A binder for the flagellar protein FliJ from Bacteroidota faced a mixed chemical problem. The site was a long helical surface where aromatic and aliphatic side chains lay among serines, arginines and glutamates, so covering its nonpolar groups also meant accommodating their polar neighbours.

Target sequence: MKKTSIKHLTFAHQSTLRSLAFYQLETGFLQERLEEVASDNTAHEVAVQVEHFQNQLIIHRNQLDRLHHRIRENLDQVAAELKLSENFIRQATVDAADQIAKDYAQEEKLFQEMRFDFYRFAEQWM

Starting minibinder, 65 residues: RRRRSPGWRRRMLEIWPKLEKLFKEQQGNPDPEVIEAMRKEVSAEAEDPEDAAAIVEAFREILFS

Predicted starting complex, target first:
């Protein structure tokens, strides 16, 4: 991989890391809002939805954490390979970065869908 | 105890998509003046200005990381 393409790879990873931090911050706000809805509404129907969204937030937080670690590992691998050769990283390292980017795009879509459903639920019960 | 008003729910539905859009637009080359203008707008609409300010400050820290 050429030096310009390596710079693009690392820039994309850094942008994704910032987006992961943004979504992790958002999970905290969604958790707080969910707790407010739960404390204000004692109906069984609400409790079922609260548990659903609690589970969704756990799943997404775990996925965001996993993506974060995969990016850090890929960046470490890039750095190690560049110490051996200034303008070369292995195709396997590039392919892993591409797969991380695809997995992030899917997680972002799923997270945004969950968030939309959550706000619809919150609006209904507030 | 502290009760969220109907304005709170509307502001949350409107505020967060704006923050996400701005975040994506400012990624990689954040402009402090644009972010400060957003801070003022979010704070003016927030039920609790300190919470809104903390949110926007966290976003600034992420964007400039």
């Amino acid at each position: 991989m050429k030096k310009t393409s390596i710079k693009h790879l690392t820039f994309a990873h850094q942008s994704t890391l910032r987006s992961l931090a943004f979504y992790q911050l958002e999970t905290g706000f969604l958790q707080e809002r969910l707790e407010e809805v739960a404390s204000d509404n004692t109906a069984h129907e609400v409790a079922v939805q609260v548990e659903h969204f609690q589970n969704q937030l756990i799943i997404h937080r775990n996925q965001l954490d996993r993506l974060h670690h995969r990016i850090r590992e890929n960046l470490d691998q890039v750095a190690a390979e560049l110490k051996l050769s200034e303008n070369f990283i292995r195709q396997a390292t590039v392919d892993a970065a591409d797969q991380i980017a695809k997995d992030y795009a899917q997680e972002e879509k799923l997270f945004q869908e969950m968030r939309f459903d959550f706000y619809r639920f919150a609006e209904q019960w507030m | 105890r502290r009760r969220r008003s109907p304005g709170w729910r509307r502001r949350m539905l409107e505020i967060w998509p704006k923050l996400e859009k701005l975040f994506k637009e400012q990624q990689g080359n954040p402009d402090p003046e644009v972010i400060e203008a957003m801070r003022k707008e979010v704070s003016a609409e927030a039920e609790d200005p300190e919470d809104a300010a903390a949110i926007v400050e966290a976003f600034r820290e992420i964007l400039f990381s």

In the starting design, the binder's first helix laid Leu13, Trp16 and Phe23 against target aromatics, while Glu20 and Lys24 formed salt bridges. Gln27 added hydrogen bonds from the following loop, and the third helix contributed Ile55, Phe59 and Ile62.

All structures and outcomes here were computed, and none was confirmed by experiment. Each design was built from and compared with the best so far, called the reference.

Lys24Glu, Gln27Tyr and Arg39Lys together ranked far worse than the start, and the complex could not be modelled reliably. Lys24 had paired with target Glu108, which a glutamate would probably repel, and Gln27 had hydrogen-bonded to target Ser15, Arg18 and Ser19. Arg39, in the second helix, had no steady partner. The first two mutations were likelier culprits, though neither was isolated here.

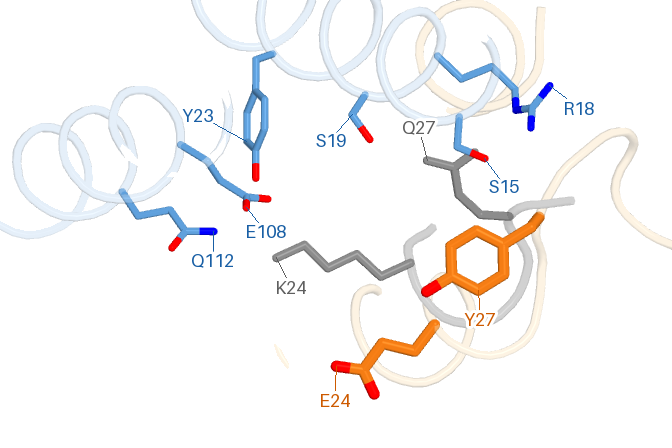
Gln27Tyr and Lys24Glu are overlaid on the earlier pose, with old side chains gray, new ones orange and target residues, including Ser15, Arg18 and Glu108, blue. Only one of the repeated predictions is pictured each time, with dashes for its possible hydrogen bonds; the discussion ignores those that don't recur across predictions.

Gln27Ser alone was predicted to be deleterious. Glutamine had reached the backbone of target Ser15 as well as Arg18 and Ser19, whereas serine only grazed target Phe11 and Arg18. Although polar, it was probably too short to maintain those hydrogen bonds. Binder Glu20 and Ser65 lost hydrogen bonds too.

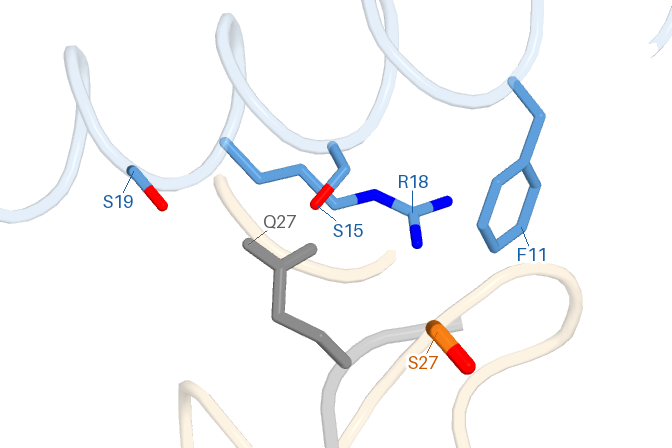
Gln27Ser is shown with target Phe11, Ser15, Arg18 and Ser19.

Phe23Ser was expected to reduce affinity greatly, and gave no dependable placement. The phenyl ring had rested against target Arg18, Ser19 and Phe22, and a small hydroxyl side chain presumably left that patch uncovered.

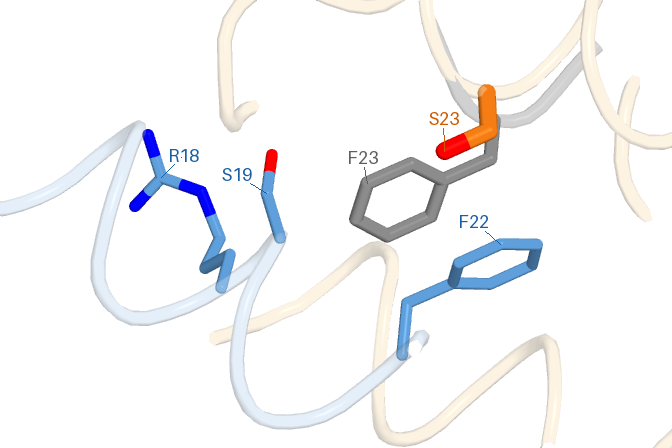
Phe23Ser is overlaid on the earlier pose beside target Arg18, Ser19 and Phe22.

The design combining Arg9Ala, Arg10Ala and Phe59Val was far superior by the score and became the reference. Positions 9 and 10, early in the first helix, made no steady contact before or after. Val59 still touched target Phe22 but no longer reached Leu25. These contacts did not explain the gain. Alanine may have favored the helix and eased crowding of positive charge, but no single mutation could be credited.

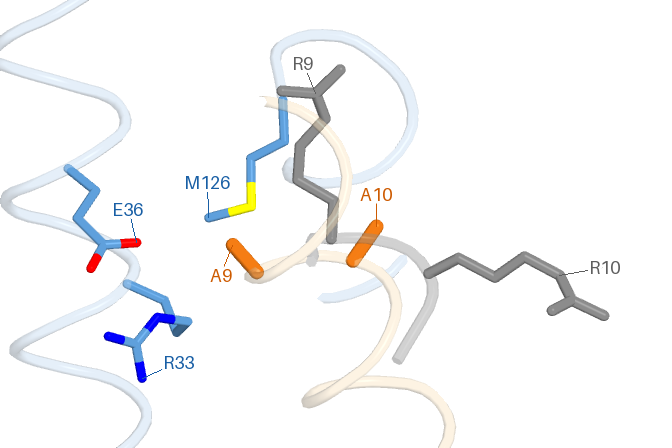
Arg9Ala and Arg10Ala appear in the new pose with target Arg33, Glu36 and Met126.

Trp16Ile ranked far worse than this new reference. Tryptophan had spanned target Phe22, Glu26, Phe29 and Arg115 and hydrogen-bonded to Glu26. Isoleucine retained only Phe22 and Arg115, and the binder shifted, losing contacts at its own Phe23 and Gln27. A compact, branched side chain apparently could not replace a broad ring.

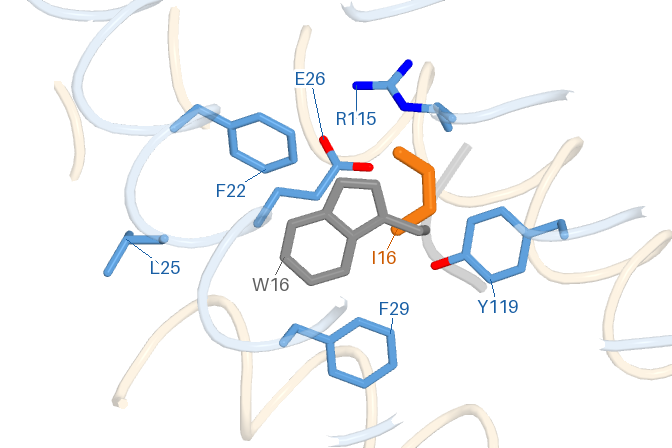
Trp16Ile is shown among target Phe22, Glu26, Phe29 and Arg115.

Trp8Tyr, Pro17Val and Ile62Asp were jointly predicted to be strongly deleterious, leaving the binding mode unresolved. In the first helix, Trp8 had leaned on target Arg33 and Pro17 had no steady partner. Ile62 had fitted against target Arg18, Ala21 and Leu25. Burying a carboxylate there would plausibly be costly, although the other mutations could have contributed.

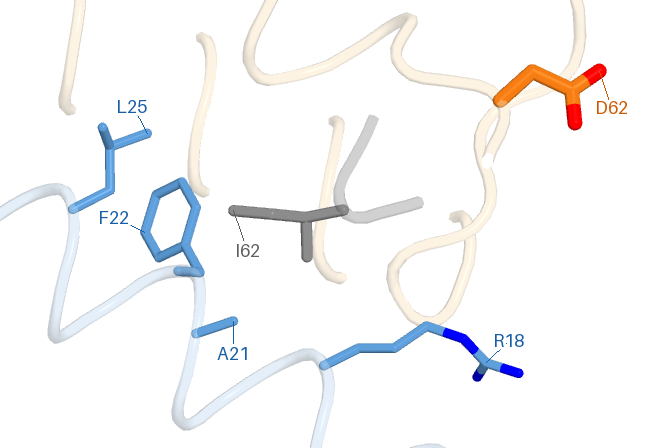
Ile62Asp is overlaid on the earlier pose near target Arg18, Ala21 and Leu25.

Leu13Met was predicted to be neutral and was not carried forward. Both side chains lay against target Tyr119, suggesting that either nonpolar shape could serve that ring.

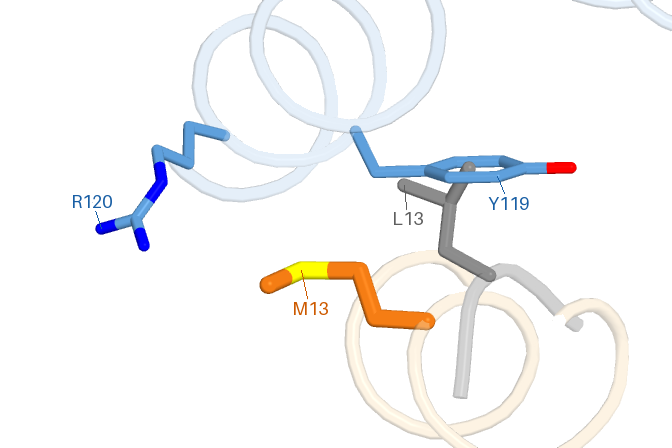
Leu13Met appears in the new pose with target Tyr119 and Arg120.

Gln27Tyr, this time alone, was inferior by the score. Glutamine's hydrogen bonds to target Ser15, Arg18 and Ser19 disappeared, and tyrosine found no lasting contact. The binder moved, bringing its Met38 onto target Phe22 and Leu25 but taking its Ile55 off target Phe29. The rigid phenol seemed unable to reproduce the amide's geometry.

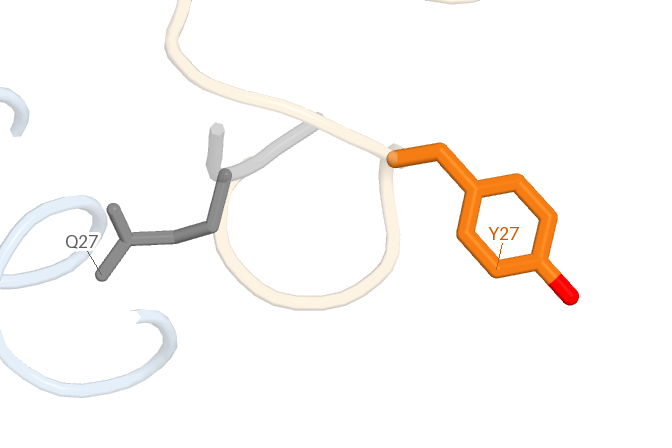
Gln27Tyr appears in the new pose, with no target residue close enough to draw.

Gln27His ranked far worse. Histidine settled against target Phe11 in place of glutamine's hydrogen bonds, and binder Phe23, Val59 and Ile62 each lost packing. Serine, tyrosine and histidine can all form hydrogen bonds, so polarity alone appeared insufficient without glutamine's reach and shape.

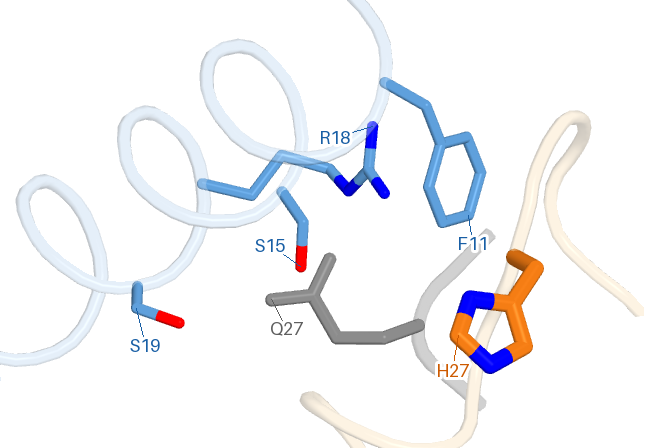
Gln27His is shown with target Phe11, Ser15, Arg18 and Ser19.

Combining Leu19Ile, Glu20Val and Ile62Asp was expected to reduce affinity sharply. In a shifted pose, Ile19 of the first helix met target Phe22 more fully than leucine had. Val20 touched target Phe22 and Tyr23, but gave up glutamate's hydrogen bonds to Tyr23 and Gln112 and its salt bridge to Arg115. Asp62 kept none of isoleucine's contacts. Either loss could have outweighed the added packing.

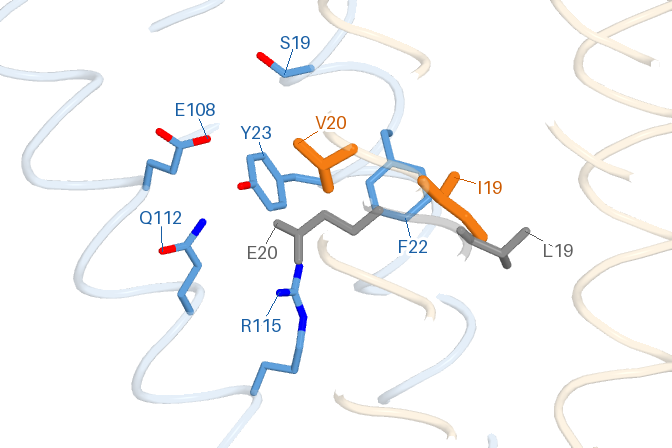
Glu20Val and Leu19Ile are shown with target Phe22, Tyr23, Gln112 and Arg115.

The design with Leu13His, Gln27Tyr and Leu63Arg was far inferior by the score. His13 reached target Arg115 and Phe116 in addition to Tyr119, but Tyr27 exchanged the loop's hydrogen bonds for contact with target Phe11. Arg63, in the third helix, lost leucine's faint contact with target Arg18. Gln27Tyr had already ranked worse alone and probably explained part of the decline.

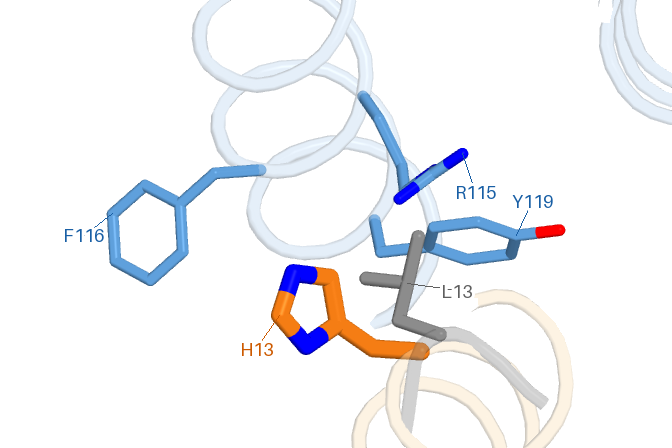
Leu13His appears in the new pose with target Arg115, Phe116 and Tyr119.

Pro6Thr, Gly28Met and Ile62Arg were predicted to be highly deleterious as a set, and no trustworthy complex emerged. Of the two loop residues, Pro6 had lacked a steady partner and Gly28 had just brushed target Phe11 and Arg18. Arg62 would have replaced nonpolar packing with a positive charge near target Arg18, a possible cause that was not tested separately.

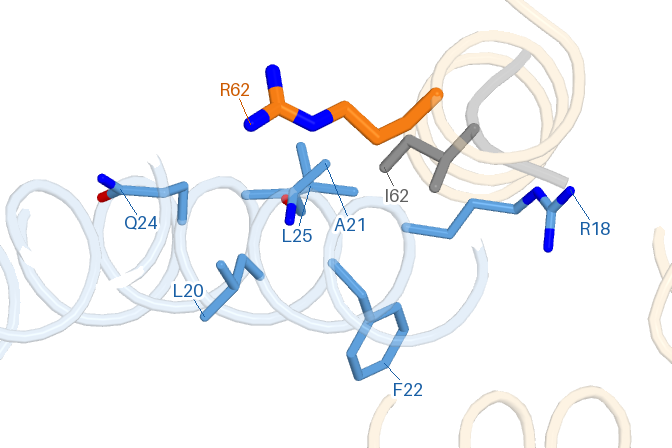
Ile62Arg is overlaid on the earlier pose near target Arg18, Ala21 and Leu25.

With Ala9Glu, Met12Ser and Leu13Phe, all in the first helix, the design ranked about the same, and the reference stood. Glu9 gained contact with target Met126 but approached the like charge of target Glu36. Ser12 kept methionine's contact with target Phe29, and Phe13 added target Phe116 to Tyr119. The effects may have been small or may have cancelled.

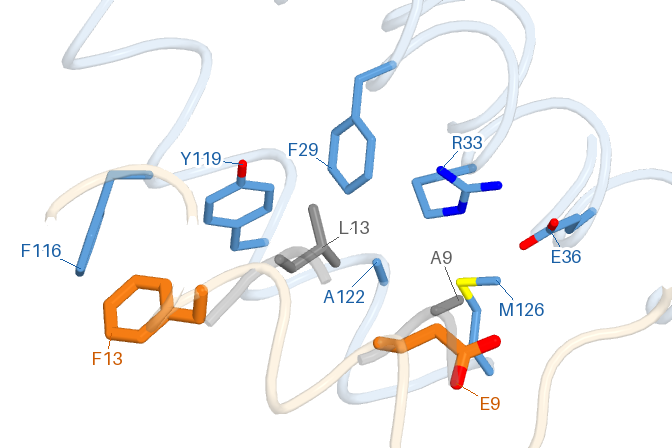
Leu13Phe and Ala9Glu are shown with target Glu36, Phe116, Tyr119 and Met126.

Asp51Glu, in the third helix, was predicted to be beneficial and entered the reference. Aspartate had made no steady contact, whereas glutamate lay against target Phe29 and formed a salt bridge with target Arg33. One extra methylene apparently brought the same charge within reach of a partner. Binder Trp8 also gained contact with target Phe29.

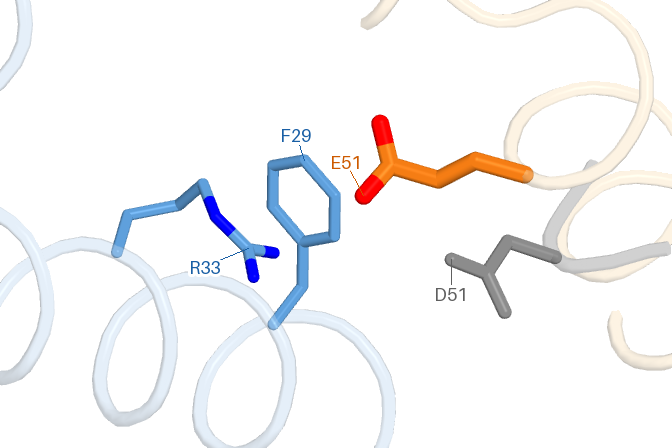
Asp51Glu is shown with target Phe29 and Arg33.

Leu63Asp ranked far worse. Leucine had only skimmed target Arg18, and aspartate made no steady contact, a difference too small to explain the result. Distant packing changed, with binder Trp8 and Met12 leaving target Phe29. The leucine may have supported the binder's own fold.

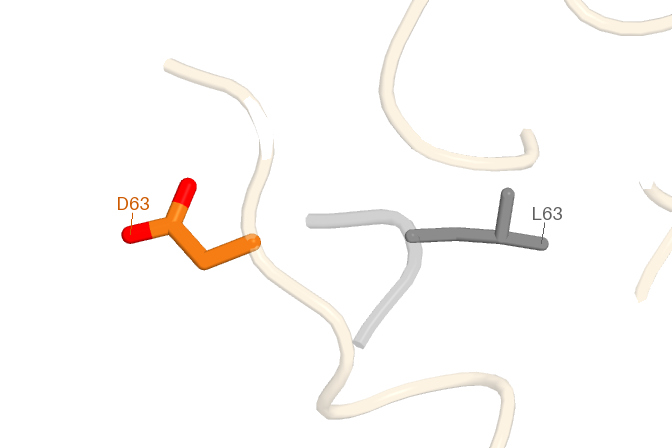
Leu63Asp appears in the new pose, with no target residue close enough to draw.

Pro17Glu was expected to enhance affinity and was kept in the reference. Both residues made only glancing contact with target Arg115, so the benefit was probably indirect, perhaps from removing a proline that strained the first helix. The backbones of binder Gly7 and Ala9 gained hydrogen bonds to target Glu123, while binder Trp8 and Trp16 gave up some contacts.

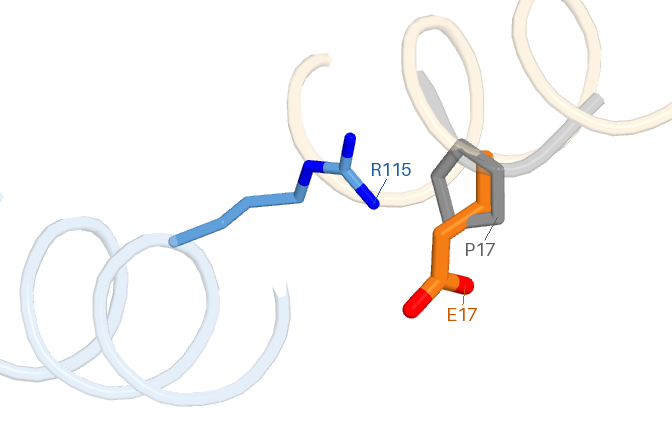
Pro17Glu is shown beside target Arg115.

Trp16Phe, Phe23Leu and Glu61Lys together were predicted to be neutral and were not retained. Phe16 still covered target Phe22, Glu26 and Phe29, though not Leu25, and Leu23 preserved the contacts with target Arg18, Ser19 and Phe22. Position 61, in the third helix, had no steady partner either way. Unlike Ile16 and Ser23, these replacements seemed to preserve enough nonpolar coverage.

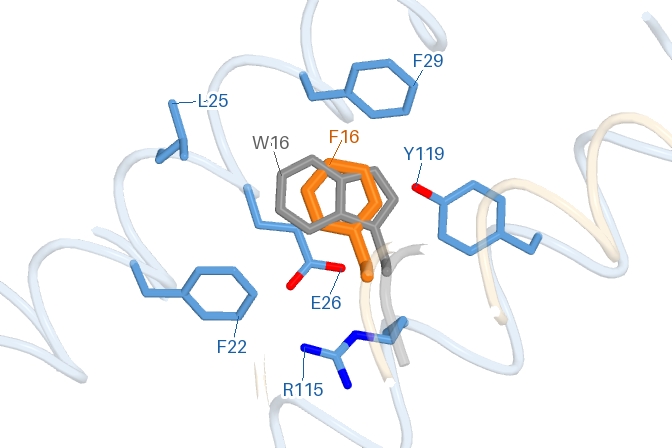
Trp16Phe is shown among target Phe22, Leu25, Glu26 and Phe29.

Ala58Ile, in the third helix, was about equal by the score, leaving the reference unchanged. Either residue touched target Leu25, but with the larger one, binder Ile62 lost its contact there. The added bulk appeared merely to redistribute packing.

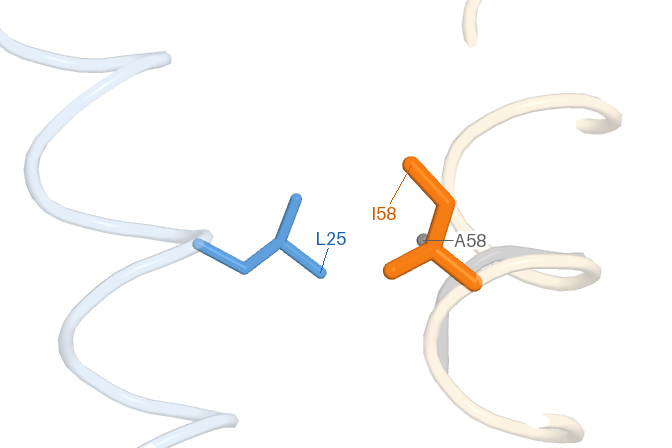
Ala58Ile is shown beside target Leu25.

The best design overall carried Arg9Ala, Arg10Ala, Pro17Glu, Asp51Glu and Phe59Val. It ranked far better than the start, and its interface was predicted with confidence.

Final sequence: RRRRSPGWAARMLEIWEKLEKLFKEQQGNPDPEVIEAMRKEVSAEAEDPEEAAAIVEAVREILFS

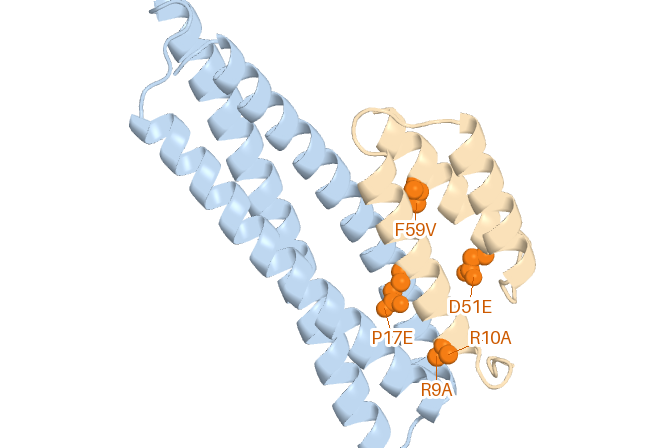
The final complex is shown with the target pale blue, the binder pale orange and side chains that differ from the start as orange spheres.

The predictions favored nonpolar coverage along the target's helices. On the binder, this meant an aromatic ring at position 16 over target Phe22 and Phe29, a large hydrophobe at 23, and a nonpolar residue of less exacting shape at 13 against target Tyr119. In the third helix, binder Ile55, Val59 and Ile62 completed the surface.

The favored polar residues had the reach to meet their partners: binder Gln27 for target Ser15, Arg18 and Ser19, and binder Glu51 for target Arg33. Binder Glu20 and Lys24 paired with target Arg115 and Glu108 respectively, though neither was tested alone. Glutamate was preferred to proline at 17. The changes to avoid, by these predictions, were replacing Gln27, placing isoleucine at 16 or serine at 23, and putting aspartate at 63. Charge at 62 also looked unfavorable, although that evidence came only from combined mutations.